The target was a thioredoxin (thiol reductase) from Actinomycetota, possibly one domain of a larger protein.

Target sequence: MLVFFWSERSGPARRMESLLAHLARKERERLRVRRVDVDASPEVAERFKVEVVPTLVLVKNKQALARLEGRTSAPRIEAMLEPHLPPVLALA

Starting nanobody, numbered sequentially: QVQLQESGGGLVQAGGSLRLSCAASGSIFGIDVMGWYRQAPGKQRELVAAIYRSGDTEYANSVKGRFTISRDNAANTVYLQMNSLKPEDTAVYYCNVLKNIGDGTYRIYWGQGTQVTVSS

Here is the predicted structure of the unmutated complex.
């Protein structure tokens, strides 16, 4: 599961949300995306030691496997995910 | 590091007024947003008011016309003037600061909270 930590007061998160919505559709068989507003749920941000927004955390089996702090791009997110997601088998 | 010190909370009768203060100290360069959030028992924390370095403000609908946020940039202090207080304003009020650390990335700081109790 990919968790997106954000704050509405840090400026528009819409570009990150659009990028993540696209990624969630592309990878719907392997990946789920959840959003956390750090202002409304500071205890969740503290649990994952998130002090900076925007931040992405890849969570599997209740553990943080990887994170990206700051604004990022689809290629960087995909590079972070690749070692932790099962390969998509060829259609044959 | 940014340290936040809140003050001004307490017990007040409905219709009364309180003024909250929050002073920021330490590594204060880049503070773009200061604000107040509140959390009543069993409820999610909610925005009360925010003020930007530009002077622009935002208010929750429930407090518009009653609360005024202001900022003293020289003192790095944010204030919340709360007038016409209602029992539903009872909550712990938290000071919040967003420090811009570059490229649209912000570090988040919270105060320890100050209790506001409005008796009917």
């Amino acid at each position: 599961m990919l968790v997106f930590f954000w704050s509405e007061r840090s400026g528009p998160a819409r570009r990150m949300e659009s990028l993540l919505a696209h990624l969630a559709r592309k990878e719907r068989e392997r990946l789920r995306v959840r959003r956390v507003d750090v202002d409304a749920s500071p205890e969740v941000a503290e649990r994952f030691k998130v002090e900076v927004v925007p931040t992405l955390v890849l969570v599997k089996n209740k553990q943080a496997l990887a994170r990206l702090e700051g604004r990022t791009s689809a290629p960087r997110i995909e590079a972070m995910l690749e070692p932790h997601l099962p390969p998509v088998l060829a259609l044959a | 590091q940014v340290q936040l010190q809140e003050s001004g909370g307490g017990l007040v009768q409905a219709g009364g007024s309180l003024r909250l203060s929050c002073a920021a100290s330490g590594s204060i360069f880049g503070i773009d947003v200061m604000g107040w959030y509140r959390q009543a028992p069993g409820k999610q924390r909610e925005l009360v008011a925010a003020i930007y370095r530009s002077g622009d403000t935002e208010y929750a609908n429930s407090v518009k016309g009653r609360f005024t946020i202001s900022r003293d940039n020289a003192a790095n202090t944010v204030y919340l003037q709360m007038n016409s207080l209602k029992p539903e304003d009872t909550a712990v009020y938290y000071c919040n600061v967003l420090k811009n650390i570059g490229d649209g990335t912000y570090r988040i700081y919270w105060g320890q909270g100050t209790q506001v109790t409005v008796s009917s």

The site comprised the target's helical residues Arg9, Ser10, Pro42, Glu43 and Glu46, and loop residues Ser7, Val38, Asp39, Glu51 to Pro54, Gly70 and Arg71. All structures and outcomes were computed, with nothing measured in the laboratory. Each variant was built on the running best, and its swaps were discarded unless stated otherwise. Swapped residues belong to the nanobody, and their contact partners to the target.

## Variant 1: Y52M + T105I

Tyr52 in CDR2 grazed Arg9, and Thr105 in CDR3 rested on Gly70. Together, the swaps were predicted to hinder binding severely. No reliable pose emerged, so neither could be blamed individually.

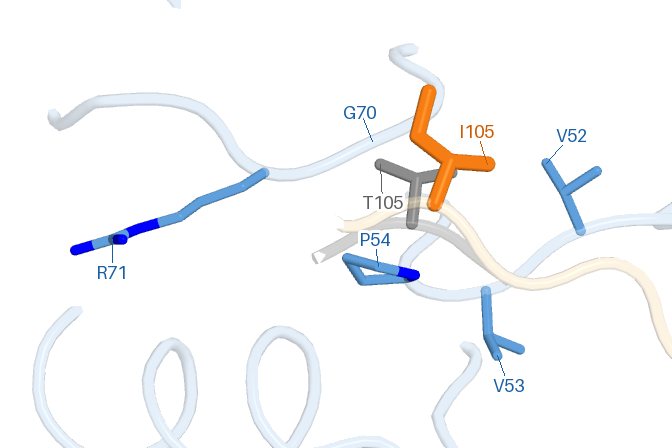
T105I near target Val52, Gly70 and Arg71, with old side chains gray, new ones orange and target residues blue. Dashes in these pictures mark polar contacts in a single prediction; only those that persist from model to model count as bonds in the text.

## Variant 2: T105V + Y106L

Thr105 lay against Gly70, while Tyr106 in CDR3 contacted Ser10 and formed a backbone hydrogen bond with Val53. The variant performed far worse than the running best in prediction. Its placement was uncertain; both swaps removed hydroxyls, and leucine also lacked the flat ring.

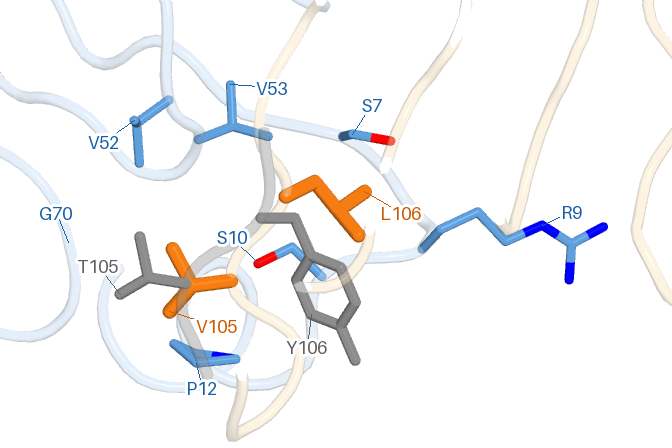
Y106L and T105V near target Ser10, Val53 and Gly70.

## Variant 3: Y106G + I108R

Tyr106 paired with Val53, while Ile108 in CDR3 touched Val38 and Val53 and bonded to Glu51 backbone to backbone. The swaps seemed to hurt modelled binding badly. No dependable complex formed. Glycine may have loosened the loop, and arginine probably suited the nonpolar valines poorly.

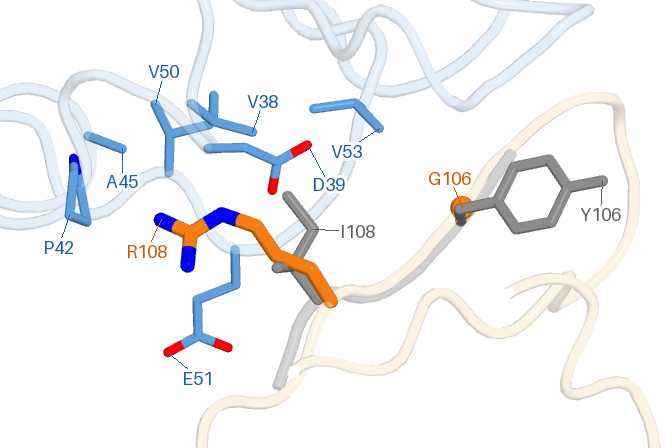
I108R and Y106G near target Val38, Glu51 and Val53.

## Variant 4: I101L + Y106F

Ile101 in CDR3 leaned on Val52, and Tyr106 on Ser10. Predicted binding was impaired. Phe106 retained the Ser10 contact and Val53 backbone bond and reached Pro12, but Leu101 only brushed Val52. Looser packing or the missing hydroxyl could have been responsible.

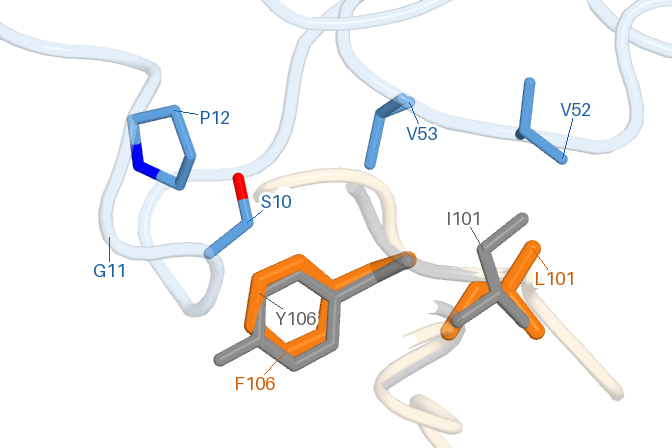
Y106F and I101L near target Ser10, Pro12 and Val52.

## Variant 5: G104S + I108E

Gly104 in CDR3 skimmed Val53 and Pro54, and Ile108 sat against Val38 and Val53. Calculations indicated that the pair strongly disfavored complex formation. The pose was unresolved, but a carboxylate among valines and near Glu51 was plausibly costly.

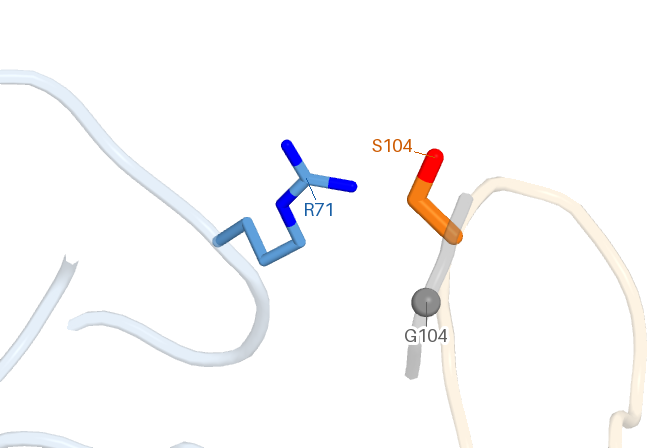
G104S near target Arg71, overlaid on the earlier design's pose.

## Variant 6: Y52T + N96D

Tyr52 lightly touched Arg9, while Asn96 in CDR3 had no stable partner. These swaps were expected to hinder binding greatly. No credible pose resulted, although repulsion between Asp96 and the target's nearby Asp39 was one possibility.

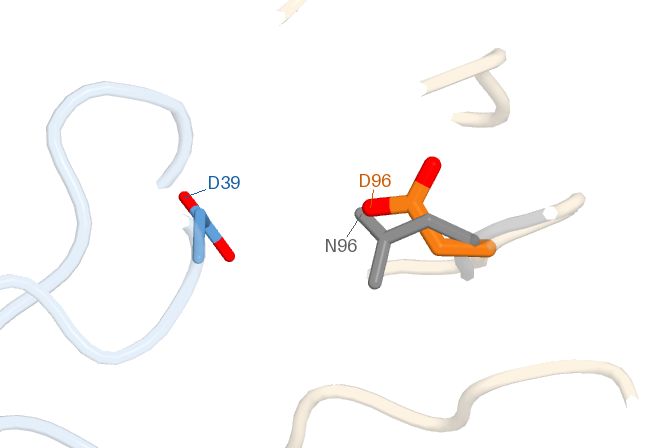
N96D near target Asp39, overlaid on the earlier design's pose.

## Variant 7: V33I + G104P

Val33 in CDR1 pressed on Arg9, and Gly104 lay at the edge of Val53 and Pro54. The modelled variant fared far worse than the running best. It had no settled pose; proline may have distorted the loop, or isoleucine crowded Arg9.

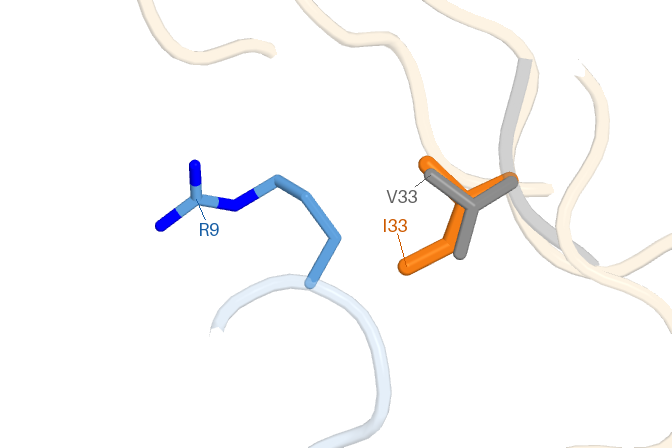
V33I near target Arg9, overlaid on the earlier design's pose.

## Variant 8: G104L + I108F

Gly104 made only glancing contacts, whereas Ile108 lay on Val38 and Val53. The pair appeared to help predicted binding and became the running best. Leu104 reached Arg71. Phe108 kept isoleucine's contacts, including the Glu51 backbone bond, and added packing against Ala45 and Val50 to Val52. The ring probably filled this largely nonpolar pocket better, though neither swap was tested alone.

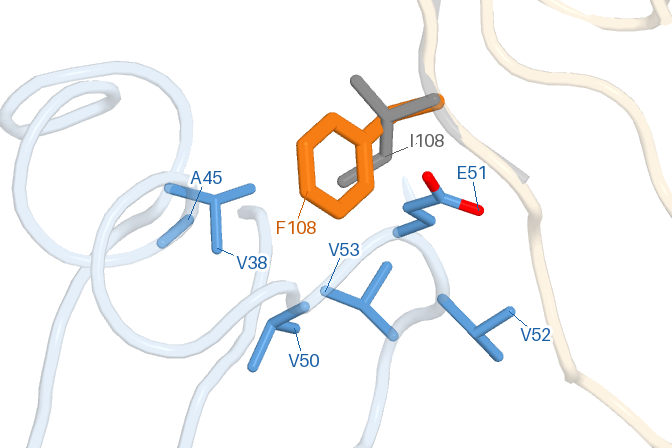
I108F among target Val38, Ala45 and Val50 to Val53.

## Variant 9: N96K + F108R

Asn96 now grazed Asp39, and Phe108 occupied the pocket. Computed binding was severely impaired. No reliable pose remained, suggesting that the target's nearby acidic residues could not compensate for placing a charge among its valines.

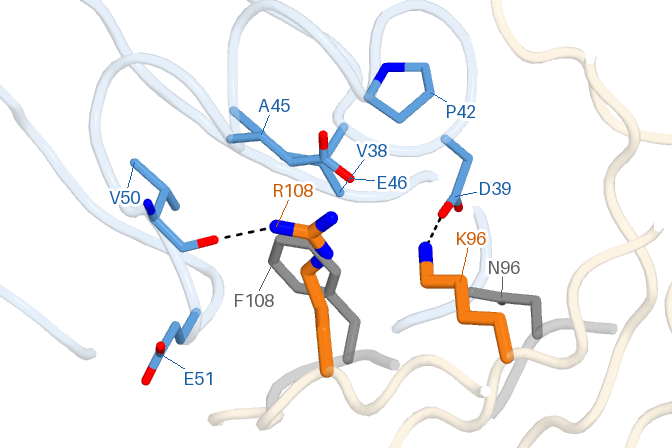
F108R and N96K near target Val38, Asp39, Val50 and Glu51.

## Variant 10: N96V + Y106H

Asn96 brushed Asp39, and Tyr106 rested on Ser10. Calculations showed complex formation to be strongly disfavored. With the binder's position uncertain, contacts could not distinguish the loss of an amide from the shrinking of a ring.

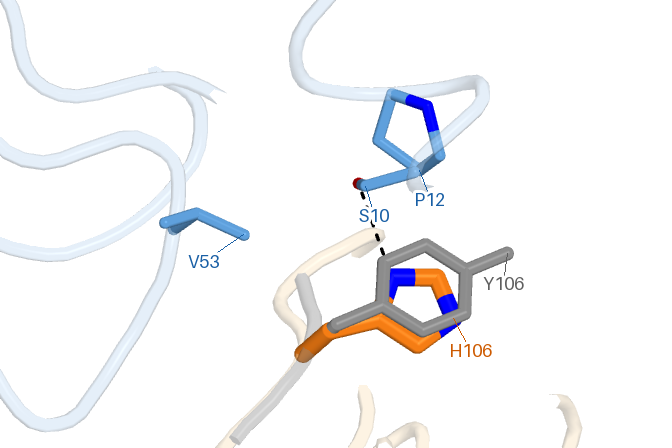
Y106H near target Ser10, Pro12 and Val53.

## Variant 11: A50Y + N96Y

Ala50 in CDR2 had marginal contact with Arg9, as Asn96 did with Asp39. The two tyrosines were predicted to hinder binding. Yet Tyr50 packed against Arg9, and Tyr96 both touched and hydrogen-bonded to Asp39. These added contacts did not explain the decline.

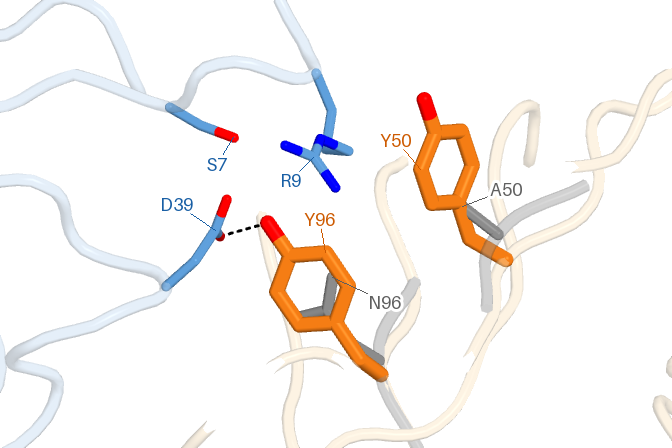
N96Y and A50Y near target Ser7, Arg9 and Asp39.

## Variant 12: E58T + F108Y

Glu58 in CDR2 formed a salt bridge with Arg9, and Phe108 filled the pocket. In modelling, the variant performed worse than the running best. Thr58 lost the bridge. Tyr108 gained a hydrogen bond to the Val50 backbone but stopped packing on Ala45, Val50 and Val52, perhaps because its hydroxyl shifted the ring. Either change could have mattered.

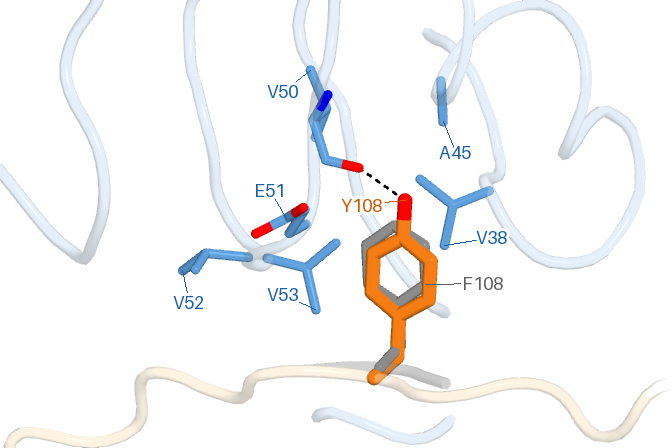
F108Y among target Val38, Ala45 and Val50 to Val53.

## Variant 13: T105W + R107K

Thr105 touched Gly70, while Arg107 in CDR3 formed a salt bridge with Glu51 and lay on Val52. The swaps seemed to hurt predicted binding greatly. No trustworthy pose emerged. Tryptophan may have been too bulky, or lysine unable to reproduce arginine's geometry despite its charge.

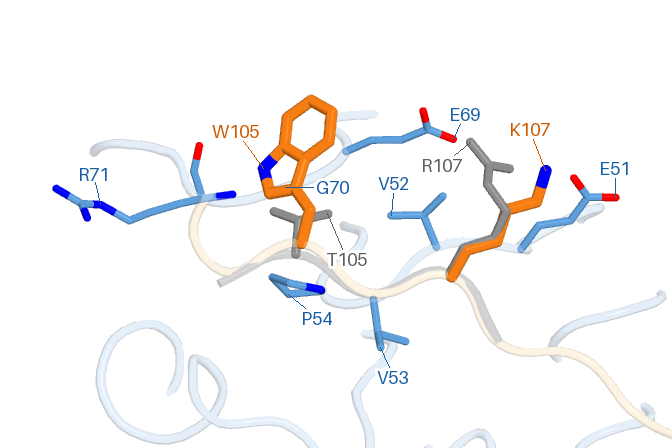
T105W and R107K near target Glu51, Val52 and Gly70.

## Variant 14: I101M + Y106R

Ile101 contacted Val52, and Tyr106 contacted Ser10 and Val53. Expected binding was heavily impaired. The complex was unresolved; two flexible side chains may have supported the loop less well than a branched one and a ring.

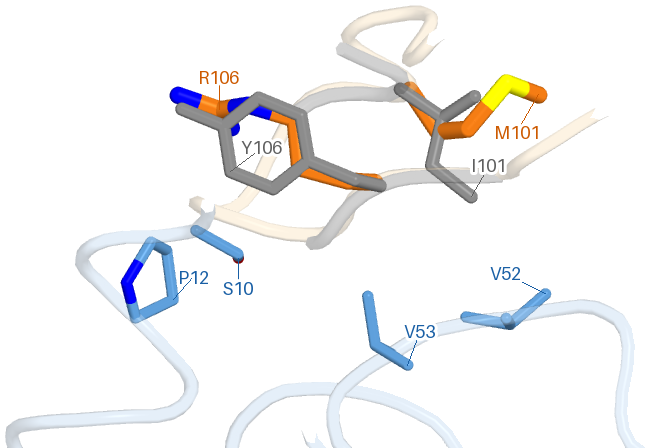
Y106R and I101M near target Ser10, Val52 and Val53.

## Variant 15: E58L + R107G

Glu58 and Arg107 formed salt bridges with Arg9 and Glu51, respectively. Calculations indicated that the swaps strongly disfavored complex formation. Both bridges vanished, and Gly107 scarcely reached Glu51 or Val52. New contacts (Asn96 with Arg9, Leu104 with Pro12, Thr105 with Val52) apparently did not compensate.

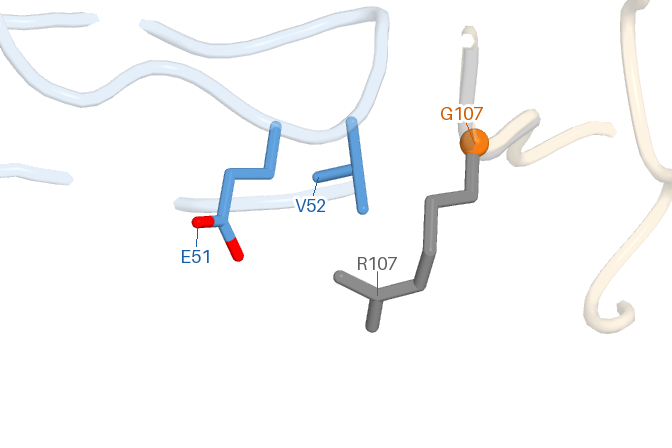
R107G near target Glu51 and Val52.

## Variant 16: Y52N + N96F

Tyr52 skimmed Arg9, and Asn96 skimmed Asp39. This pair was predicted to hinder binding sharply. No convincing pose was found, leaving the cause open.

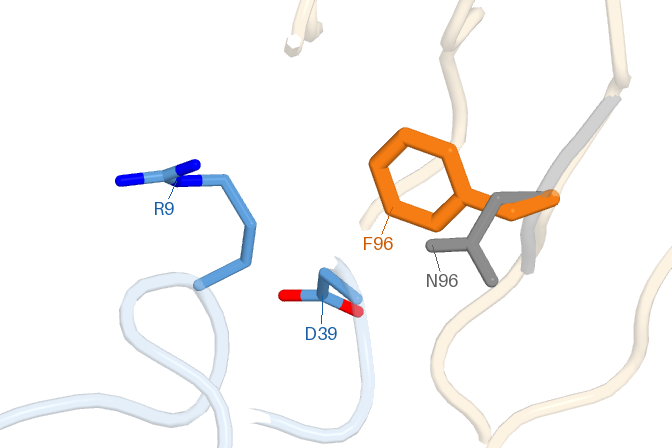
N96F near target Arg9 and Asp39, overlaid on the earlier design's pose.

## Variant 17: A50T + L104M

Ala50 grazed Arg9, and Leu104 rested on Arg71. The variant outperformed the running best in prediction, and both swaps were kept. Thr50 packed against Arg9, whereas Met104 only brushed Val53, Pro54 and Arg71. In the framework, Tyr37 reached Pro42, and Arg45 gained a backbone hydrogen bond to Glu43 and a salt bridge with Glu46. The Glu58 bridge was lost, as was Phe108 packing on Val50 and Val52. A shift in docking may therefore have contributed, and neither swap could be credited alone.

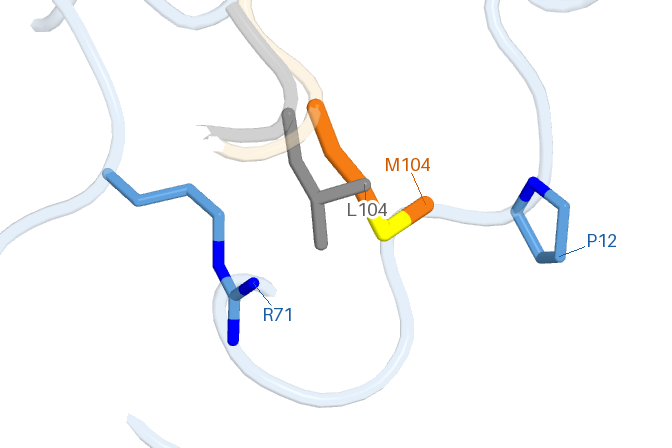
L104M near target Pro12 and Arg71.

## Resulting design and target preferences

Variant 17 was the overall best, differing from the start by A50T + G104M + I108F. Its predicted binding was far better than the starting design's, although the modelled interface was only moderately confident.

Final sequence: QVQLQESGGGLVQAGGSLRLSCAASGSIFGIDVMGWYRQAPGKQRELVATIYRSGDTEYANSVKGRFTISRDNAANTVYLQMNSLKPEDTAVYYCNVLKNIGDMTYRFYWGQGTQVTVSS

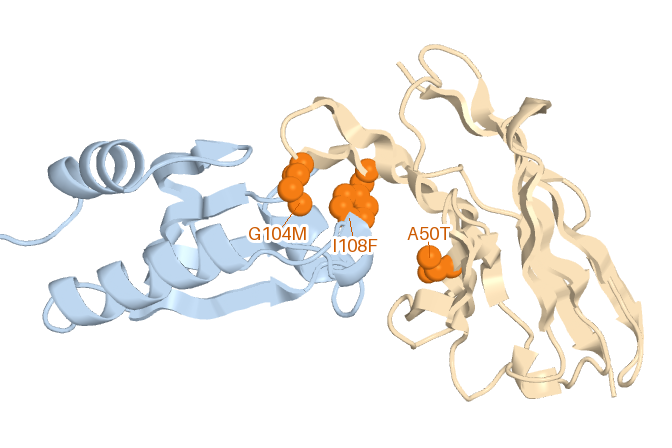
The final complex, with target pale blue, binder pale orange and side chains differing from the start as orange spheres.

The predictions favored a CDR3 that paired its backbone with target Val53 and Glu51 through Tyr106 and Phe108. Position 108 suited a large nonpolar ring against Val38 and Val53. Arg107 and Asp103 supplied complementary charges for Glu51 and Arg71, small Thr105 met Gly70, and leucine or methionine was accommodated at 104.

Target Arg9 was a second anchor, surrounded by the binder's Val33, Leu47, Thr50, Tyr52 and Leu98 and hydrogen-bonded by Tyr37 and Asn96; its salt bridge with Glu58 appeared dispensable. Framework Tyr37, Arg45 and Trp110 covered Pro42, with the positive Arg45 also engaging Glu46.

The predictions argued against a charge at binder position 108 and against replacing Tyr52, Asn96, Ile101, Thr105, Tyr106 or Arg107, even with similar residues where these were tried. Because every swap was tested in a pair, these position-specific preferences remained inferences.